The starting design is a 115-residue nanobody that lies against a largely helical face of its target, an RNA polymerase sigma-70 region 4 domain-containing protein from the bacterial candidate phyla. All structures and outcomes here are computer predictions, untested by experiment.

Target sequence: MAKKWSEEDMGFLRNNFLYRSNGELAKHFGVTRKSIETKLRRMGLKRGDKLPRNRVETRKRLSAAQEQRLRKQAIKLLEAGLKSISIGKKKEAKWQLARVIREYPDIVDIASVAREYMQRLKTE

Starting nanobody: EVQLVESGGGLVQAGESLRLSCAASGSVSSIIDMGWYRQPPGKQREGVAAIILAGYTFYAESVKGRFAISKANAKNTVYLQMNSLRPEDTAVYYCKVLNRRFLYWGQGTQVTVSS

In silico complex, binder last:
Amino acid sequence: MAKKWSEEDMGFLRNNFLYRSNGELAKHFGVTRKSIETKLRRMGLKRGDKLPRNRVETRKRLSAAQEQRLRKQAIKLLEAGLKSISIGKKKEAKWQLARVIREYPDIVDIASVAREYMQRLKTE
Amino acid sequence: EVQLVESGGGLVQAGESLRLSCAASGSVSSIIDMGWYRQPPGKQREGVAAIILAGYTFYAESVKGRFAISKANAKNTVYLQMNSLRPEDTAVYYCKVLNRRFLYWGQGTQVTVSS
Repeated sequence: MAKKWSEEDMGFLRNNFLYRSNGELAKHFGVTRKSIETKLRRMGLKRGDKLPRNRVETRKRLSAAQEQRLRKQAIKLLEAGLKSISIGKKKEAKWQLARVIREYPDIVDIASVAREYMQRLKTE
Repeated sequence: EVQLVESGGGLVQAGESLRLSCAASGSVSSIIDMGWYRQPPGKQREGVAAIILAGYTFYAESVKGRFAISKANAKNTVYLQMNSLRPEDTAVYYCKVLNRRFLYWGQGTQVTVSS
């Protein structure tokens, strides 16, 4: 059963493959996980950088309910860190961002954003 | 769901300017972070500029003084004004939006700077 991949579909893959698992991508397109694996390989898209794949490989996959709960908590803490930046409380912001990274490693996209802002604060 | 539409890329000569835009639509309430990333040929995606709550901005060191990020709050649109472009600015530029539920990425727009 072959899916016809549009340019829009390929654009979605290019923009999201580093932030979504193959299972999530498969659900999005209504195809198998293997189909996603094959398509990404044919497009030359690799997850060999600092992005979420390495975290997923070292931990069990969260249930959807567990991920949603932890995601909400992680984003709330990240938002607090961003508010601290906005009002000039740089030390408090760094502490809040470090907590996101330490306490929510399985919410990989949010932890990545926290690392970026932590790095920006250290160099500024 | 949030949908992002990027525009403004193209081919330019070194020293010229481009303005990228990224319009967010759909479930656009609760946006807390908008920004621009780029992926140069053969390299990893890197942060370029971001604008967060209360209009606070961040820039990569390599673009400070040349690039300016701004936001039109009424339109949920973020802009990247890119001045004094150099060949090393050549990349696919991606818009990012974080709301209270998810992180969203745009499709990317190609910027090519020839010498």

Residues are numbered sequentially along each chain, not by an antibody scheme. The nanobody's CDR2 loop covers the target's Leu82, Ile85 and Tyr117, while CDR1 hydrogen-bonds to that same tyrosine. CDR3 reaches the target's Leu78, Glu79 and Val113, and the framework meets its Asn15, Tyr19 and Glu116. Each variant carries mutations in the nanobody and is compared with its parent, the best design so far.

## Positions 102 and 103

Does putting aspartate in place of Phe102 and alanine in place of Leu103 compromise binding? Yes, predicted binding falls sharply. In the parent's CDR3, Phe102 rests on the target's Arg71, and Leu103 on its Asp109 and Val113. The variant cannot be placed reliably on the target, perhaps because it gives up so much nonpolar surface.

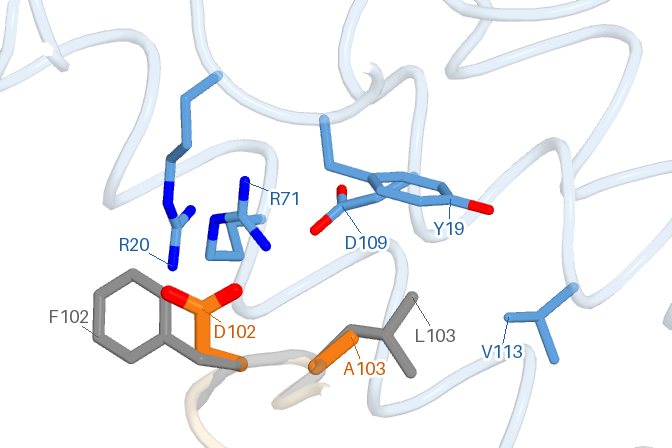
Aspartate 102 and alanine 103 laid onto the parent's pose, with old side chains gray, new ones orange, and target residues including Arg71, Asp109 and Val113 blue. Each close-up shows one of several predicted models, with close polar atoms joined by dashes; the text follows the consensus of the predictions, so the two can differ.

## Position 98

Is a variant with tryptophan in place of Leu98 a better, worse or equivalent binder? A much worse one, by prediction. This CDR3 leucine sits against the target's Leu78, and with tryptophan no convincing binding arrangement emerges. Both residues are hydrophobic, so the bulk of the double ring is the likely problem.

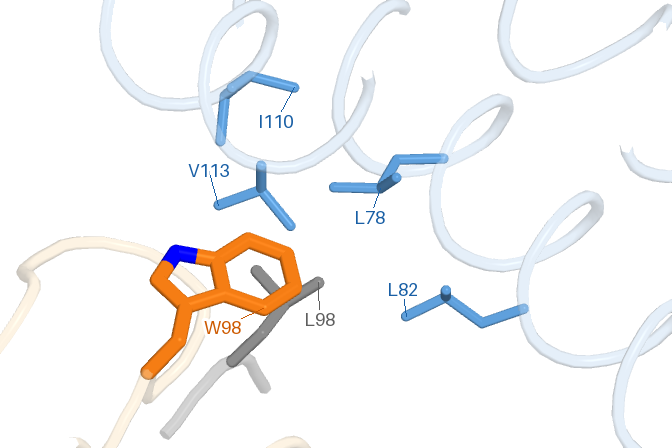
Tryptophan in place of Leu98, near the target's Leu78, Leu82, Ile110 and Val113.

## Positions 53 and 56

Is there any benefit from serine in place of Leu53 and phenylalanine in place of Tyr56? Neither benefit nor harm is predicted, so the parent stays. In CDR2, serine gives up leucine's contacts with the target's Leu82 and Lys83, while phenylalanine still covers its Ile85. The leucine looks dispensable, though a new salt bridge from the nanobody's Lys64 to the target's Glu124 may compensate.

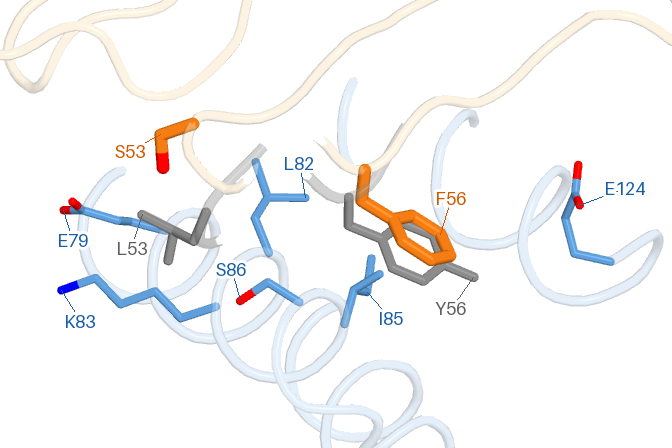
Serine 53 and phenylalanine 56, with the target's Leu82, Lys83 and Ile85.

## Positions 58 and 100

With aspartate in place of Phe58 and isoleucine in place of Arg100, is the nanobody expected to keep, gain or lose binding? It is expected to lose a great deal. Phe58 in CDR2 lies across the target's Ile85, Tyr117, Arg120, Leu121 and Glu124, and Arg100 in CDR3 forms a salt bridge with its Glu79. Without the ring and the positive charge, the variant has no dependable placement. Either mutation could be responsible.

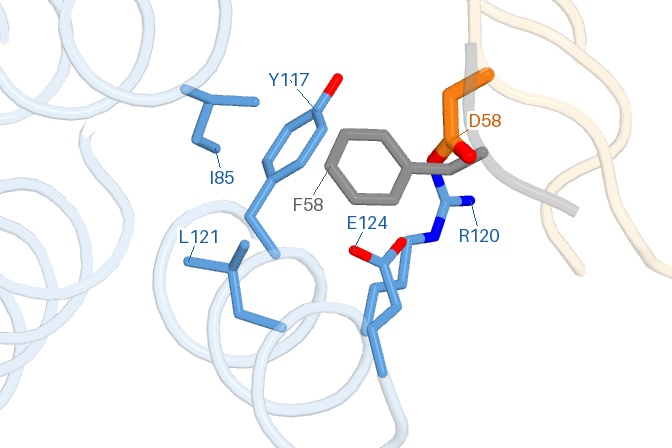
Aspartate in place of Phe58, with the target's Ile85, Tyr117 and Arg120.

## Positions 33 and 52

Is valine in place of Asp33, with leucine in place of Ile52, a good or bad idea? Neither, really: predicted binding holds steady, and the parent stays. Valine loses CDR1's hydrogen bond to the target's Tyr117, while leucine keeps isoleucine's hydrophobic contacts with the target's Leu82, Ile85 and Tyr117. A new salt bridge between the nanobody's Lys96 and the target's Glu116 may offset the loss.

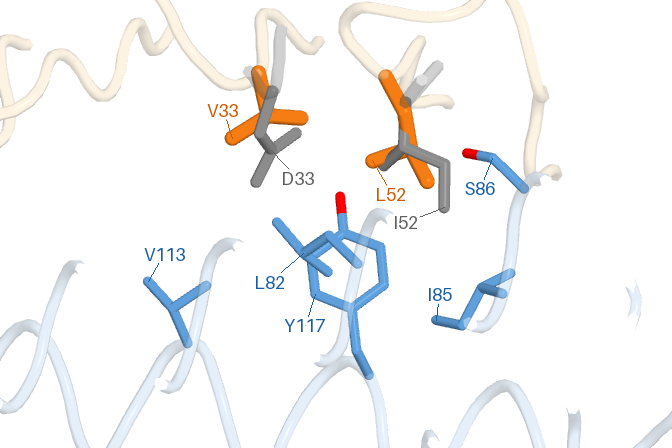
Valine 33 and leucine 52 beside the target's Leu82, Ile85 and Tyr117.

## Position 53

Would passing over proline in place of Leu53 mean missing a better binder? Yes, it is predicted to bind better, and this variant becomes the parent. The contacts don't readily explain why. Leucine touches the target's Leu82 and Lys83, proline has no lasting partner, and other contacts both come and go. Proline restricts the backbone, so it may hold CDR2 in a useful shape.

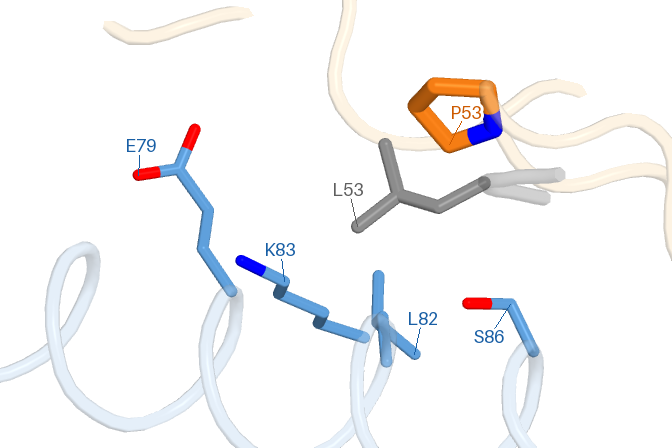
Proline in place of Leu53, near the target's Leu82, Lys83 and Ser86.

## Positions 32 and 102

Does binding suffer with leucine in place of Ile32 and glycine in place of Phe102? No, the prediction improves, and both mutations carry forward. In CDR1, leucine leans on the target's Glu79, whereas isoleucine meets its Ile75. Phe102, which in this parent rests on the target's Arg20, gives way to a glycine that only grazes Ile75. The neighboring Leu103 gains contact with the target's Tyr19, possibly because the loop has more room, but the credit can't be divided.

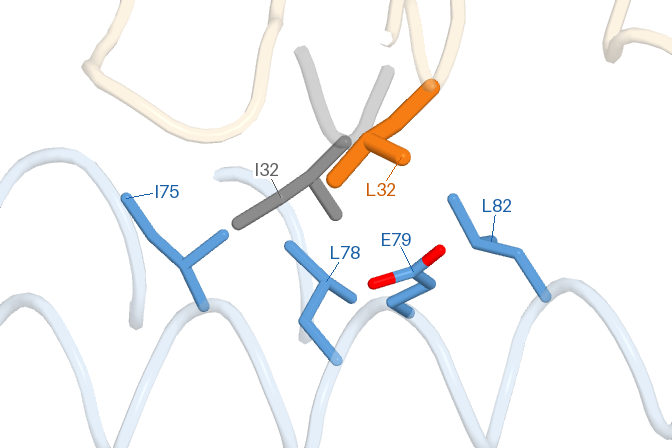
Leucine in place of Ile32, with the target's Ile75, Leu78 and Glu79.

## Positions 33 and 99

How does valine in place of Asp33, with threonine in place of Asn99, compare with the parent? It makes a worse binder in the prediction. Valine touches the target's Leu82 and Tyr117 but cannot hydrogen-bond to the tyrosine. Position 99 in CDR3 hardly reaches the target with either residue. The lost bond may matter, but valine was tolerated earlier, so threonine or the changed surroundings could be responsible.

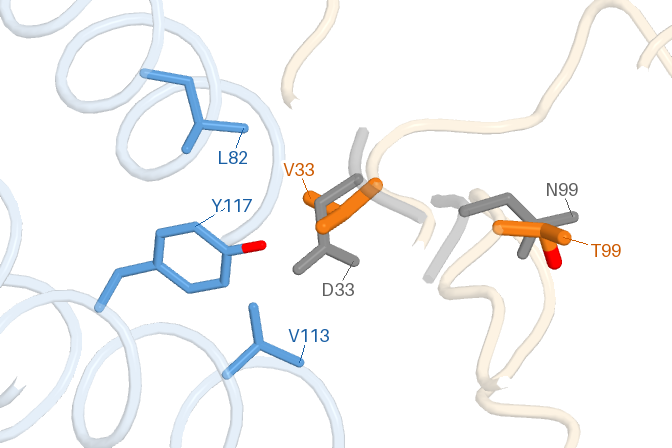
Valine 33 and threonine 99, with the parent laid onto the new pose and the target's Leu82, Val113 and Tyr117 drawn.

## Positions 54 and 56

Is anything gained from glycine in place of Ala54 and valine in place of Tyr56? Yes, there is a predicted benefit, and this is the new parent. Both CDR2 residues shrink, losing alanine's contact with the target's Ser86 and most of tyrosine's with its Ile85. Meanwhile, the backbone of the nanobody's Pro53 gains a hydrogen bond to that serine, suggesting that the trimmed loop settles more comfortably against the helix.

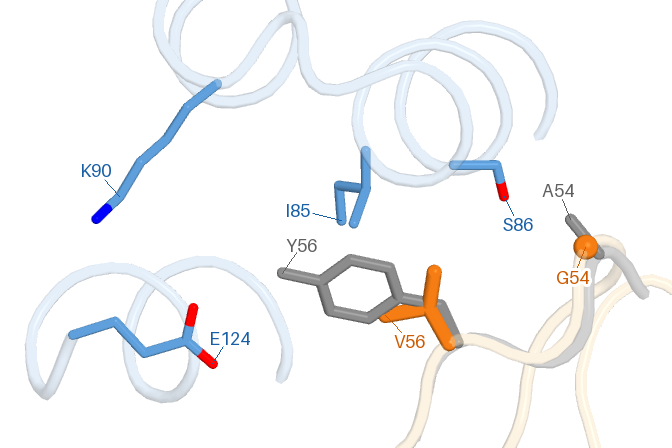
Glycine 54 and valine 56 beside the target's Ile85 and Ser86.

## Positions 53 and 103

Should we expect alanine in place of Pro53 and phenylalanine in place of Leu103 to preserve, strengthen or weaken binding? They are predicted to weaken it greatly. Alanine loses the backbone hydrogen bond to the target's Ser86. Phenylalanine stays on the target's Val113 but trades its Tyr19 for Asp109, and framework contacts with the target's Phe17, Leu18 and Lys46 disappear. Either mutation could be disturbing the fit.

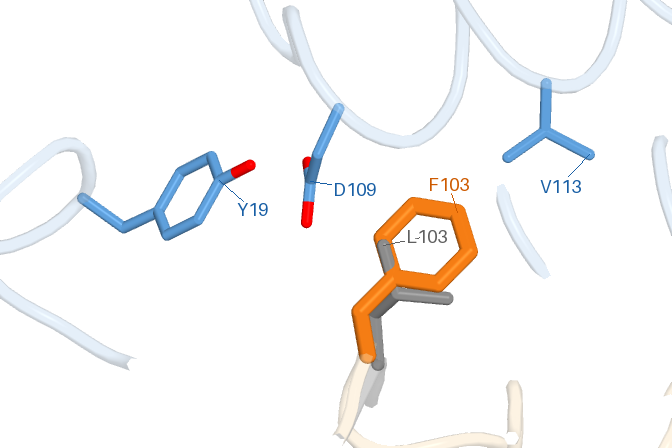
Phenylalanine in place of Leu103, with the target's Tyr19, Asp109 and Val113.

## Positions 53 and 58

Alanine in place of Pro53 and arginine in place of Phe58: good or bad for binding? Bad, with a steep predicted drop. Alanine only brushes the target's Ser86. Arginine forms a salt bridge with the target's Glu124 but abandons the ring's packing against its Tyr117 and Arg120. A charge pair may be poor payment for that packing, though the alanine could share the blame.

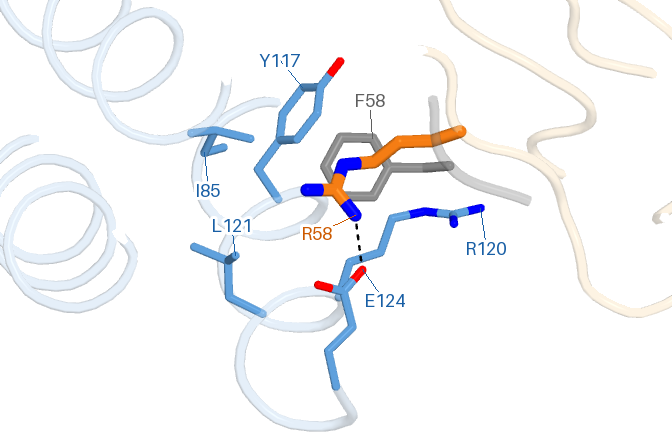
Arginine in place of Phe58, with the target's Tyr117, Arg120 and Glu124.

## Positions 101 and 104

Would we miss a better binder by skipping lysine in place of Arg101 and serine in place of Tyr104? No, modelled binding is about the same, and neither is kept. Before and after, position 101 only skims the target's Arg71 and Ile75, and position 104 its Asn15. These CDR3 side chains seem to contribute little to the interface.

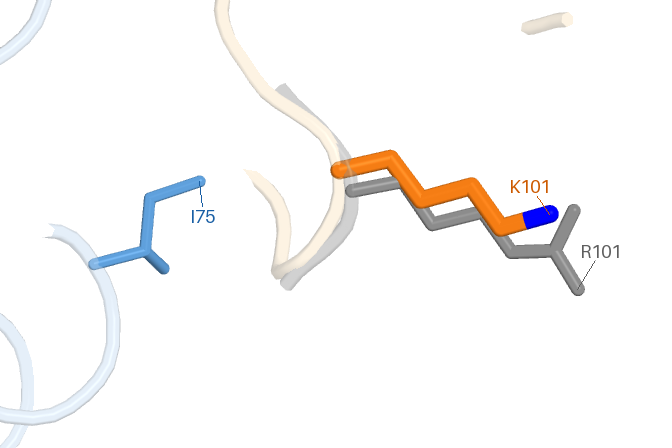
Lysine in place of Arg101, near the target's Ile75.

## Position 103

Does phenylalanine in place of Leu103, on its own, compromise binding? Yes, severely, according to the prediction. Leucine fits against the target's Tyr19 and Val113. The ring keeps Tyr19 but trades Val113 for the target's Asp109, and the nanobody's Trp105 loses its hydrogen bond to that tyrosine. This mutation is enough to do the damage, probably because a broad, flat ring fits the site poorly.

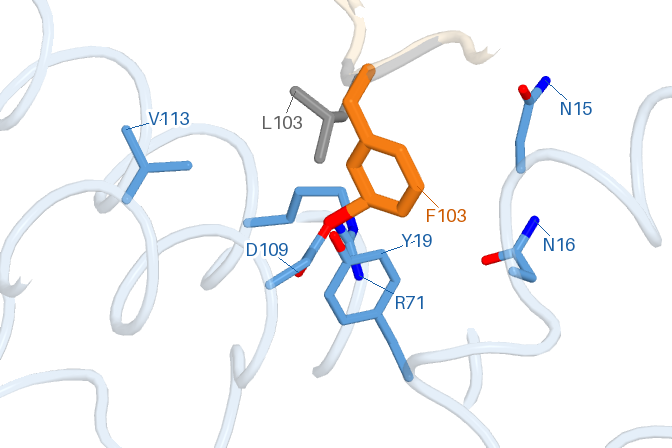
Phenylalanine in place of Leu103, among the target's Asn15, Tyr19, Asp109 and Val113.

## Positions 58 and 104

Is the binder better, worse or equivalent with proline in place of Phe58 and phenylalanine in place of Tyr104? It is predicted to be far worse. Proline scarcely reaches the target's Tyr117 and Arg120, and position 104 loses its faint touch on the target's Asn15. The whole nanobody shifts, shedding framework contacts with the target's Phe17, Leu18 and Lys46. Losing the ring at 58 is the likelier cause.

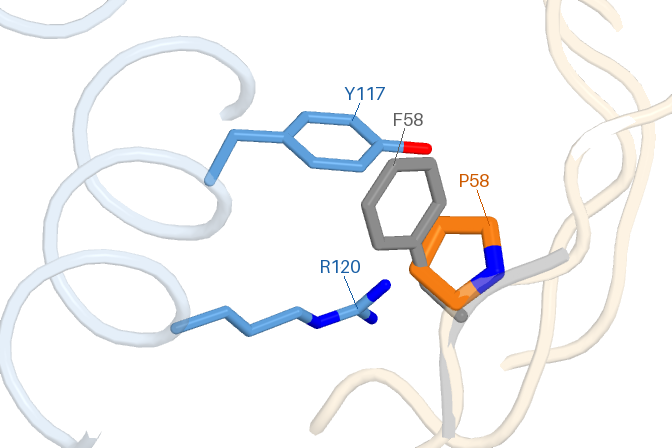
Proline in place of Phe58 by the target's Tyr117 and Arg120, with the parent laid onto the new pose.

## Positions 33 and 102

Does binding benefit from serine in place of Asp33 and arginine in place of Gly102? No, the pair is a predicted liability. The shorter serine loses the hydrogen bond to the target's Tyr117. Arginine, like glycine, only grazes the target's Arg71 and Ile75, and it brings a positive charge near another. Either effect might outweigh a new hydrogen bond from the nanobody's Tyr37 to the target's Arg120.

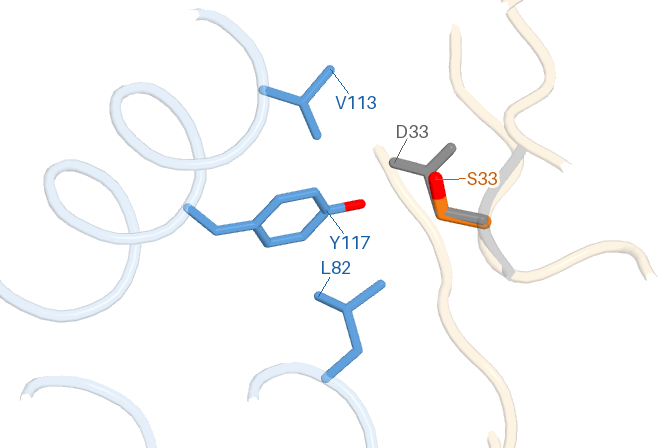
Serine in place of Asp33, with the target's Leu82, Val113 and Tyr117.

## Positions 58 and 100 again

Is binding likely to hold, rise or fall with leucine in place of Phe58 and proline in place of Arg100? It is expected to fall a long way. Leucine touches the target's Ile85 and Tyr117 but misses its Arg120. Proline removes the salt bridge to the target's Glu79, and the one between the nanobody's Lys96 and the target's Glu116 goes too. Lost packing and lost charge pairing may both contribute.

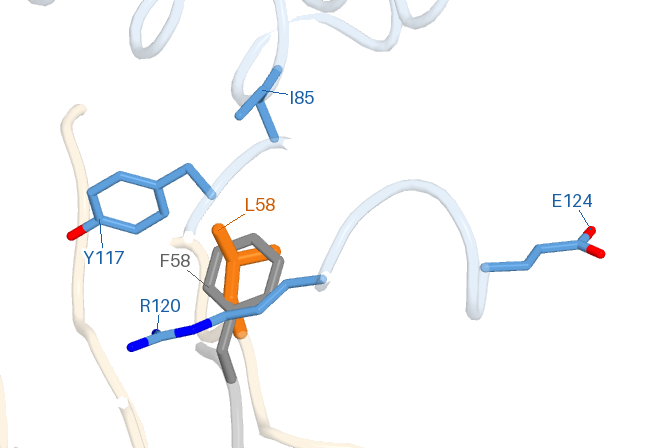
Leucine in place of Phe58, with the target's Ile85, Tyr117 and Arg120.

## Positions 56 and 100

Is it a good idea to put alanine in place of Val56 and serine in place of Arg100? No, predicted binding drops heavily. Position 56 makes only glancing contact either way, although the nearby Pro53 loses its hydrogen bond to the target's Ser86. Short, neutral serine cannot replace arginine's salt bridge to the target's Glu79, which is plausibly the larger cost.

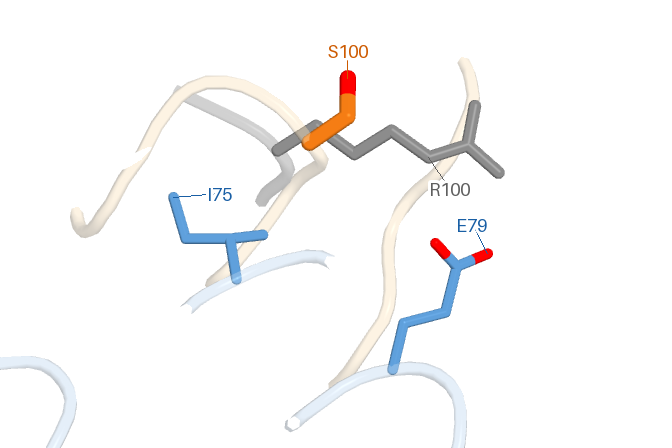
Serine in place of Arg100, near the target's Ile75 and Glu79.

## Positions 100 and 104

Would leaving out tyrosine in place of Arg100 and leucine in place of Tyr104 cost us a better binder? No, computed binding declines. The new tyrosine lies against the target's Glu79 and hydrogen-bonds to it, while position 104 still hardly meets the target's Asn15. A neutral hydrogen bond may be only a partial substitute for the salt bridge.

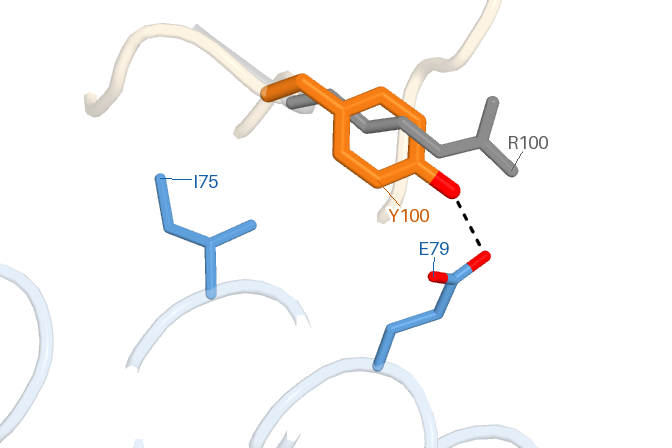
Tyrosine in place of Arg100, near the target's Ile75 and Glu79.

## What this target wants

The best design overall is: EVQLVESGGGLVQAGESLRLSCAASGSVSSILDMGWYRQPPGKQREGVAAIIPGGVTFYAESVKGRFAISKANAKNTVYLQMNSLRPEDTAVYYCKVLNRRGLYWGQGTQVTVSS

It carries leucine 32, proline 53, glycine 54, valine 56 and glycine 102. It is predicted to bind far better than the starting nanobody, with a confidently modelled interface.

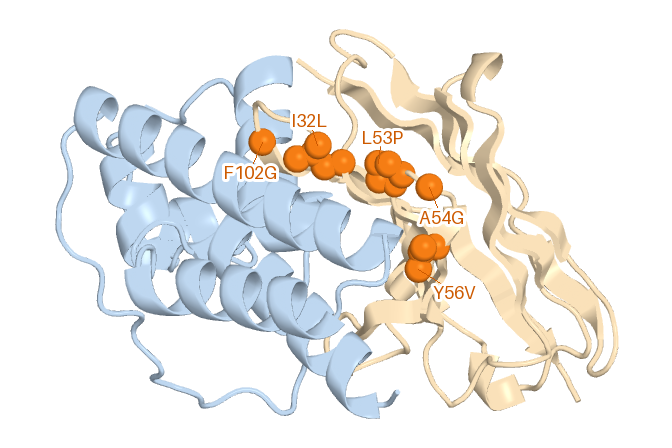
The whole final complex, with the target pale blue, the nanobody pale orange, and side chains that differ from the start as orange spheres.

The predictions favor hydrophobic side chains of matching size. The clearest cases are the nanobody's Leu98, on the target's Leu78, and its Leu103, on the target's Tyr19 and Val113. At each, a larger aromatic residue alone is very costly. Position 52 appears to accept isoleucine or leucine against the target's Leu82, Ile85 and Tyr117.

They also favor phenylalanine at 58, against the target's Tyr117 and Arg120, and arginine at 100, paired with its Glu79. Every variant replacing either fares worse, though each carries a second mutation. The case for Asp33 and its hydrogen bond to the target's Tyr117 is weaker, since one variant loses it without penalty. Untested positions complete the interface: the nanobody's Tyr37 and Lys96 engage the target's Glu116, while framework residues Arg45 and Trp105 cover the target's stretch from Asn15 to Tyr19.

Around this core, the predictions favor a compact CDR2, with proline at 53 and small residues at 54 and 56, along with the pairing of leucine 32 and glycine 102. Positions 101 and 104 look tolerant. The changes to avoid are crowding the two CDR3 leucine sites, removing the ring at 58 and giving up the positive charge at 100.